A lone tryptophan stands out at this site on the target, a putative ATP-dependent zinc protease domain-containing protein. The site is built mostly from strands and also holds a run of isoleucines and several charged side chains.

Target sequence: MDKESAQPLAKAGSNPLATVGWREKVDLPELGLKSVPAKIDSGARTSSLHAIIIDQFARDGENFVRFAVDFGDQHVRQVCEAVHVDWRGITSSNGKTQRRMIIKTPLKIGTLTFRAEISLADRSDMKFPMLIGRSSLRRRFVVDSGHSWLQTPGMQPAVGHKP

Starting minibinder, 78 residues: MTAEEKAESLRKKGLLSKEMFEIVKKAEEVLKEKRPDEDKMLELMRRFQKVASEVDDTKLFDLLFALGSMFYRQLESQ

Structure prediction before any mutation:
């Protein structure tokens, strides 16, 4: 049931969740990545980022991965480092399971920053080099599939049909 | 051990698929260029990692991933 007033502090035991559209631009501040186009995909458990893995290394007893990101229409490659959590088998919609590197790094959506697990993947849809999965949405956001840019600073919220 | 030597070791053991072998051959050609093309090597690594990621055997996967990284690191050192 939808409340007309939307008075979030009146609810016992919970804070109101922010709303994301079906797409946003997000930041990965420790990677130096800003305004990354991201599709919100509640059908996926784990967020993913398009990247090419370069190598793994240890520093001060912690595991890291070095990887390259390249977001399409500019000839700009950025090399990033992040904490390496593990390798996981992830099954895609075509039924194939692939081993994917999982990193853990801060993810900023709107005003909320939190450490997220993100798989490094070979994504075919370069309009959205990043997907935001349920593990990043849970207890933080609800999704309004009829709008875009609800948590994207500098963009006007838009009513749009999904392509 | 060079990336080429590691690749030959895996090939002799029958551990490279036909697709992986073709990618390795192209990566070896890039290493031999007078000015090796880093972007071409990264694209070859992307292709190799995609094929390797579907391998079920964890030990084999680790060896294949390490091979791809060796090609890039060897290019960096030249």
């Amino acid at each position: 049931m939808d409340k007309e007033s939307a008075q979030p502090l009146a609810k016992a035991g919970s804070n109101p969740l922010a709303t994301v559209g079906w797409r946003e631009k997000v930041d990965l501040p420790e990677l130096g990545l800003k305004s990354v186009p991201a599709k919100i995909d509640s059908g996926a458990r784990t967020s993913s980022l398009h990247a090419i893995i370069i190598d793994q290394f240890a520093r001060d007893g912690e595991n890291f991965v070095r990887f390259a990101v390249d977001f399409g229409d500019q000839h700009v490659r950025q090399v990033c480092e992040a904490v390496h959590v593990d390798w996981r088998g992830i099954t895609s919609s075509n039924g194939k399971t692939q081993r994917r590197m999982i990193i853990k790094t801060p993810l900023k959506i709107g005003t909320l920053t939190f450490r997220a697990e993100i798989s490094l993947a070979d994504r075919s849809d370069m309009k959205f080099p990043m997907l935001i999965g349920r593990s990043s949405l849970r207890r933080r956001f609800v999704v309004d599939s009829g709008h875009s840019w609800l948590q994207t600073p500098g963009m006007q919220p838009a009513v749009g049909h999904k392509p | 051990m060079t990336a080429e030597e590691k690749a030959e070791s895996l090939r002799k053991k029958g551990l490279l698929s036909k697709e992986m072998f073709e990618i390795v051959k192209k990566a070896e050609e890039v290493l031999k260029e007078k000015r090796p093309d880093e972007d071409k090597m990264l694209e070859l690594m992307r292709r190799f990692q995609k094929v390797a990621s579907e391998v079920d055997d964890t030990k084999l996967f680790d060896l294949l991933f390490a091979l791809g990284s060796m090609f890039y690191r060897q290019l960096e050192s030249q």

All structures, and all verdicts on whether a change helps, harms or spares binding, come from computation rather than experiment. Each design alters the template, meaning the best binder so far. Residues belong to the binder unless marked as the target's.

## Design 1: Ser69

Isoleucine in place of Ser69, in helix 4, yields a binder predicted to grip more firmly than the starting template. Serine hydrogen-bonds to the backbone of target Ile54 and rests against target Asp55. Isoleucine trades that bond for packing across target Ile54, Asp55 and Gln56. Elsewhere, Arg73 gains a hydrogen bond to the backbone of target Gln56, while Glu76 loses its salt bridge to target Arg66. The broader packing, the new bond or both may explain the gain. This design becomes the template.

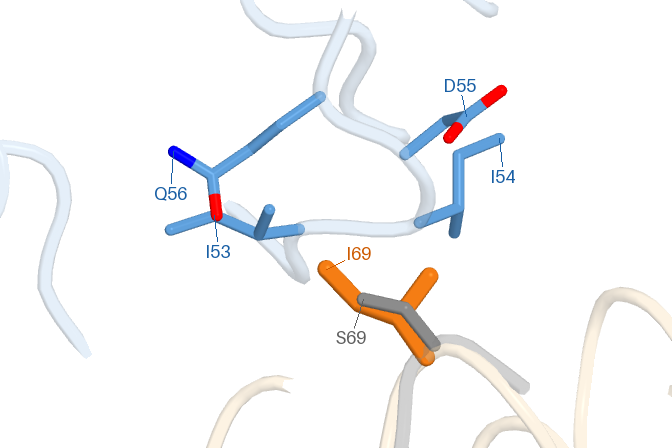
Isoleucine (orange) in place of Ser69 (gray), with target Ile53, Ile54, Asp55 and Gln56 in blue. These views use one predicted model apiece and draw its polar contacts as dashes; the text counts only contacts that most of the models share.

## Design 2: Asp57

With tryptophan in place of Asp57, in a loop, predicted affinity falls sharply. Aspartate only grazes target Arg99, yet the variant cannot be placed reliably on the target. So light a contact does not explain the loss; perhaps the loop cannot accommodate a bulky ring.

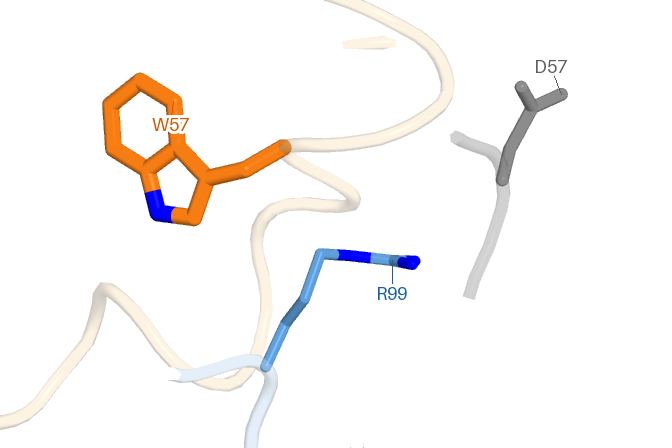
Tryptophan in place of Asp57, overlaid on the template's pose near target Arg99.

## Design 3: Leu42

Isoleucine in place of Leu42, in helix 3, is expected to make a poorer binder than the template. Both isomers lie against target Ile52 and Arg77. Asp39 and Glu43 gain polar contacts with that arginine, while Lys50 loses its salt bridge to target Asp122 and Asp56 its backbone hydrogen bond to target Arg99. Branching nearer the backbone may shift how the helix sits.

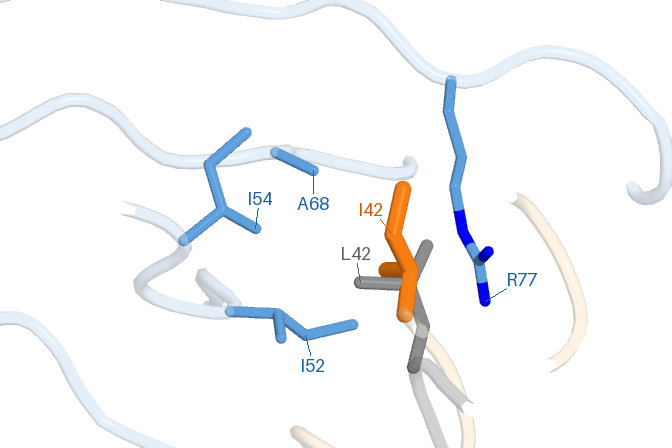
Isoleucine in place of Leu42, with target Ile52, Ile54, Ala68 and Arg77.

## Design 4: Arg46

Histidine in place of Arg46, in helix 3, gives a far weaker modelled grip than the template's. Histidine still touches target Ile52 and Asp122, but arginine's salt bridge to that aspartate is gone. A shorter, mostly neutral side chain is probably a poor partner for the carboxylate.

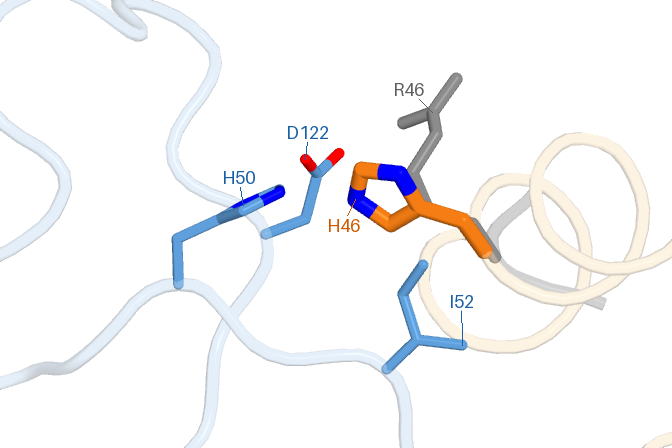
Histidine in place of Arg46, with target His50, Ile52 and Asp122.

## Design 5: Phe65

With histidine in place of Phe65, in helix 4, computed affinity is roughly preserved. Phenylalanine nestles against target Ile53, Gln56, Trp87 and Met101. Histidine keeps the packing with target Ile53 and Trp87 and hydrogen-bonds to target Gln56, which may offset its smaller surface. The template keeps phenylalanine.

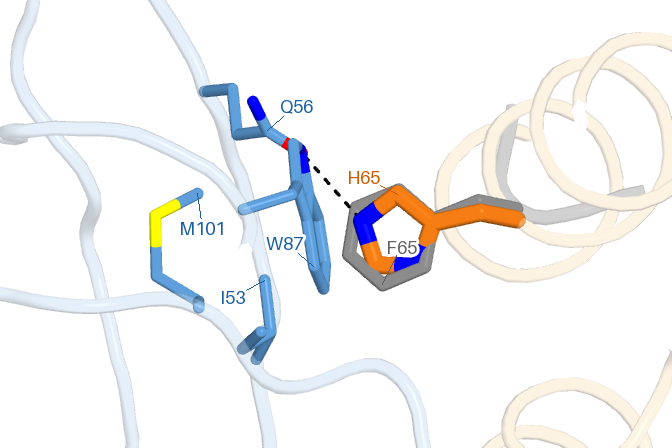
Histidine in place of Phe65, with target Ile53, Gln56, Trp87 and Met101.

## Design 6: Phe65

Tyrosine in place of Phe65 is predicted to make a far poorer binder than the template. The ring still meets target Ile53 and Trp87 but leaves target Gln56 and Met101, and the Lys50 salt bridge disappears. Histidine gives up the methionine harmlessly, so likelier causes are the lost glutamine contact or a hydroxyl that fits badly.

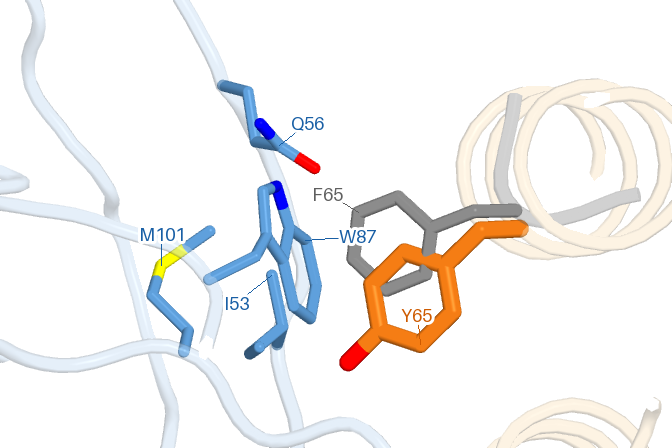
Tyrosine in place of Phe65, with target Ile53, Gln56, Trp87 and Met101.

## Design 7: Arg73

Tyrosine in place of Arg73, in helix 4, yields a binder modelled to hold much less firmly than the template. Arginine forms a salt bridge with target Asp55 and a hydrogen bond to the backbone of target Gln56. Uncharged tyrosine finds no lasting partner, and contacts rearrange elsewhere, apparently without making up the loss.

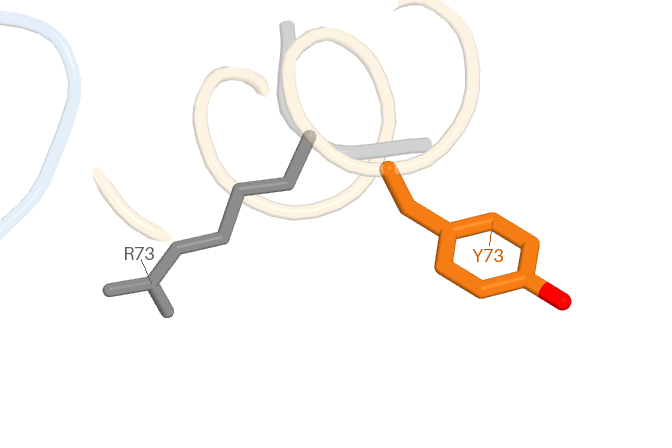
Tyrosine in place of Arg73, with the template overlaid on the new pose and no target residue near enough to draw.

## Design 8: Arg73

With serine in place of Arg73, predicted affinity drops steeply. Serine also fails to engage the target, and Phe61 comes away from target Arg99 amid other shifts. Since a large and a small neutral residue both fare badly, arginine's charge and reach seem to be what matter.

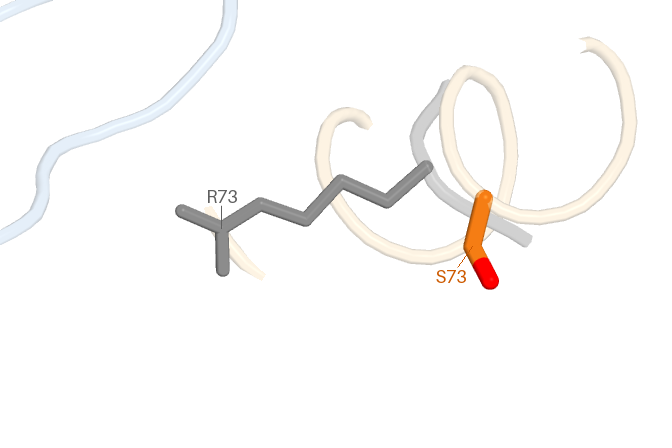
Serine in place of Arg73, with the template overlaid on the new pose and no target residue within drawing range.

## Design 9: Lys50

Tyrosine in place of Lys50, in helix 3, is expected to bind on par with the template. Packing against target Asp122 replaces the salt bridge to it. Lysine's charge looks dispensable, perhaps because Arg46 already pairs with that aspartate. The change is not carried forward.

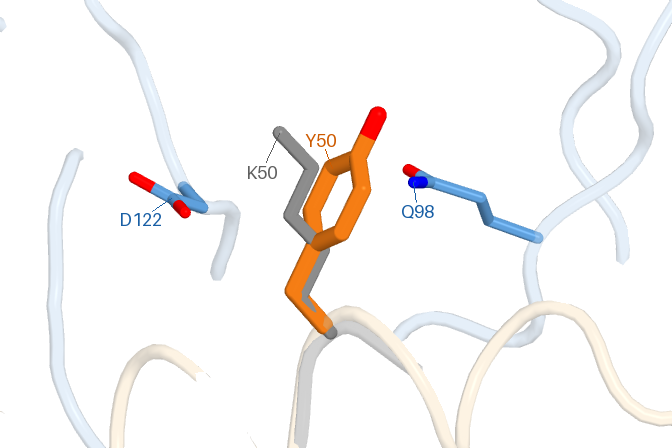
Tyrosine in place of Lys50, with target Gln98 and Asp122.

## Design 10: Phe61

Leucine in place of Phe61, in helix 4, gives a far looser predicted grip than the template's. Phenylalanine lies against target Trp87 and Arg99, whereas with leucine no trustworthy bound arrangement emerges. Both target side chains have flat groups that suit an aromatic partner, so hydrophobicity alone is probably not enough.

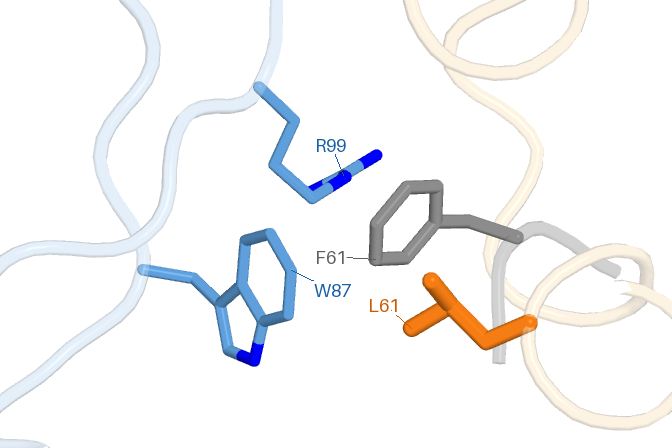
Leucine in place of Phe61, overlaid on the template's pose beside target Trp87 and Arg99.

## Design 11: Ser53

With asparagine in place of Ser53, in helix 3, computed affinity plunges. Serine's backbone hydrogen-bonds to the backbone of target Arg99. Asparagine instead leans on target Gln98, and Lys50, Glu54 and Asp56 lose polar contacts. The larger side chain may hold the backbones apart.

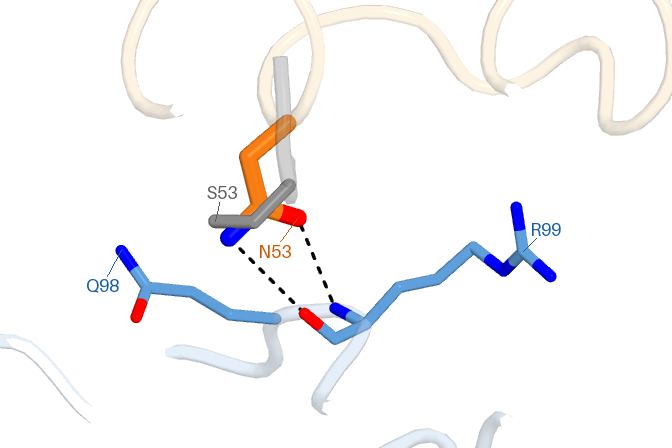
Asparagine in place of Ser53, with target Gln98 and Arg99.

## Design 12: Phe65

Proline in place of Phe65 is predicted to make a much poorer binder than the template. The ring that meets target Ile53 and Trp87 is removed, and the binder's placement becomes uncertain. Lacking a backbone amide hydrogen, proline probably also distorts helix 4.

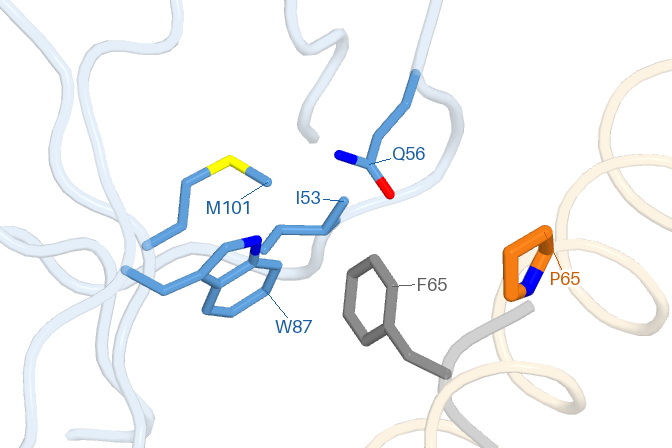
Proline in place of Phe65, overlaid on the template's pose with target Ile53, Gln56, Trp87 and Met101.

## Design 13: Phe61

Arginine in place of Phe61 yields a binder expected to grip less firmly than the template. It still touches target Arg99 but loses target Trp87 and brings like charges together, both plausible costs. Its flat guanidinium group may partly imitate a ring, which would fit a milder loss than with leucine.

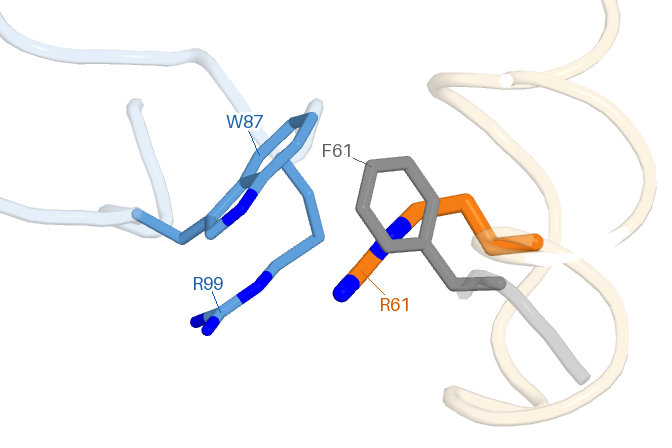
Arginine in place of Phe61, with target Trp87 and Arg99.

## Design 14: Tyr72

With phenylalanine in place of Tyr72, in helix 4, modelled affinity stays about level. Either ring rests on target Ile54, suggesting that the hydroxyl adds little. Tyrosine remains in the template.

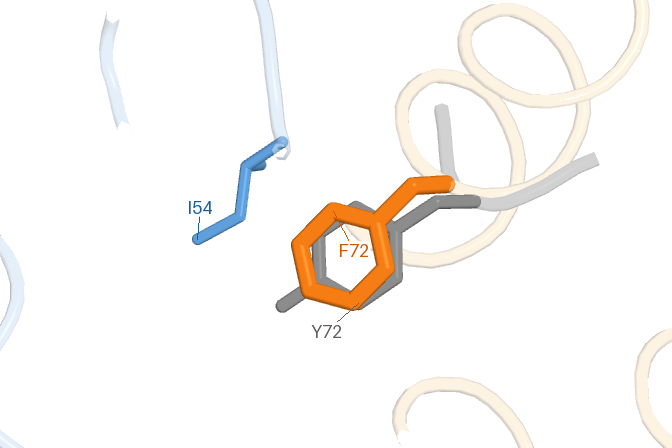
Phenylalanine in place of Tyr72, with target Ile54.

## Design 15: Gln49

Asparagine in place of Gln49, in helix 3, is predicted to make a better binder than the template. Both amides touch target Ile53 and hydrogen-bond to its backbone. Leu42 now reaches target Ala68, while Lys50 loses its salt bridge, Phe65 leaves target Met101 and Ile69 leaves target Ile54. The shorter side chain may seat helix 3 more closely, though the contacts do not settle the cause. This design becomes the template.

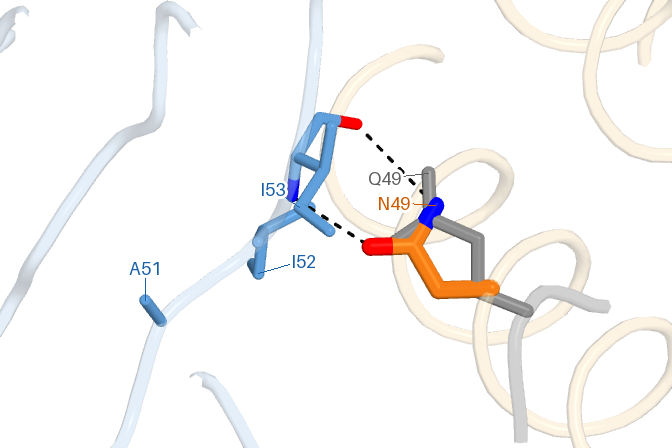
Asparagine in place of Gln49, with target Ala51, Ile52 and Ile53.

## Design 16: Thr58

Glutamate in place of Thr58, in helix 4, gives a computed grip about as firm as the template's. Threonine hydrogen-bonds to target Arg99, whereas glutamate merely brushes it despite their opposite charges. That bond seems to matter little, and the change is not kept.

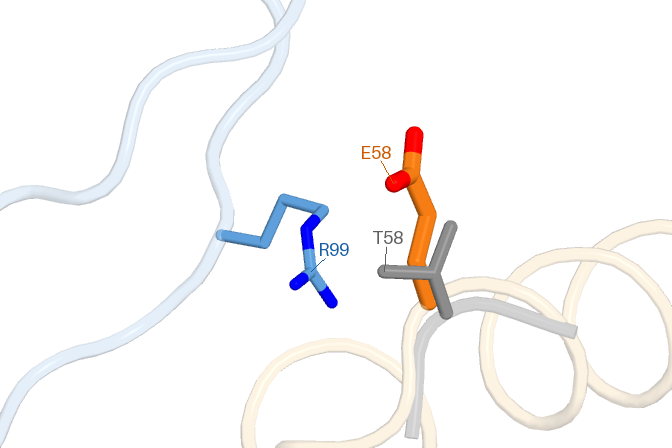
Glutamate in place of Thr58, with target Arg99.

## What the target wants

The best binder overall is design 15, which carries isoleucine in place of Ser69 and asparagine in place of Gln49. It is predicted to bind far better than the start, with a confidently modelled interface.

Final sequence: MTAEEKAESLRKKGLLSKEMFEIVKKAEEVLKEKRPDEDKMLELMRRFNKVASEVDDTKLFDLLFALGIMFYRQLESQ

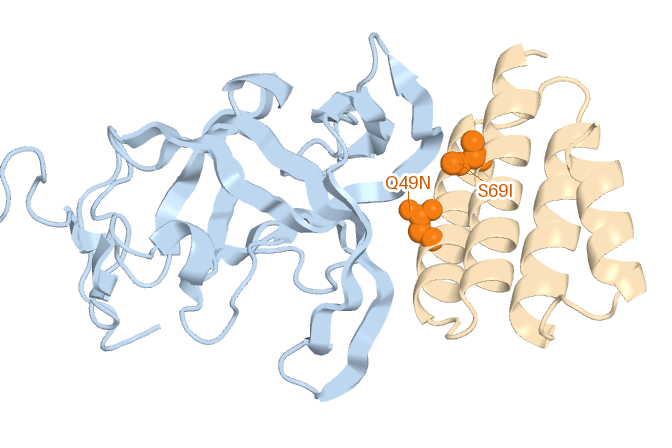
The final complex, with the target pale blue, the binder pale orange, and the changed side chains Asn49 and Ile69 as orange spheres.

The predictions favor hydrophobic packing from helices 3 and 4: Leu42 on target Ile52, Phe61 and Phe65 on target Trp87, a ring at 72 on target Ile54, and isoleucine at 69 beside target Asp55. They also favor arginines at 46 and 73, paired with target Asp122 and Asp55 respectively. The target's backbone offers further holds, best met here by a short amide at 49 and a small serine at 53.

Positions 50 and 58 appear more forgiving, and histidine is tolerated at 65. The predictions argue against removing the charge at 46 or 73, replacing the ring at 61, adding bulk at 53 or 57, using isoleucine at 42, or putting tyrosine or proline at 65.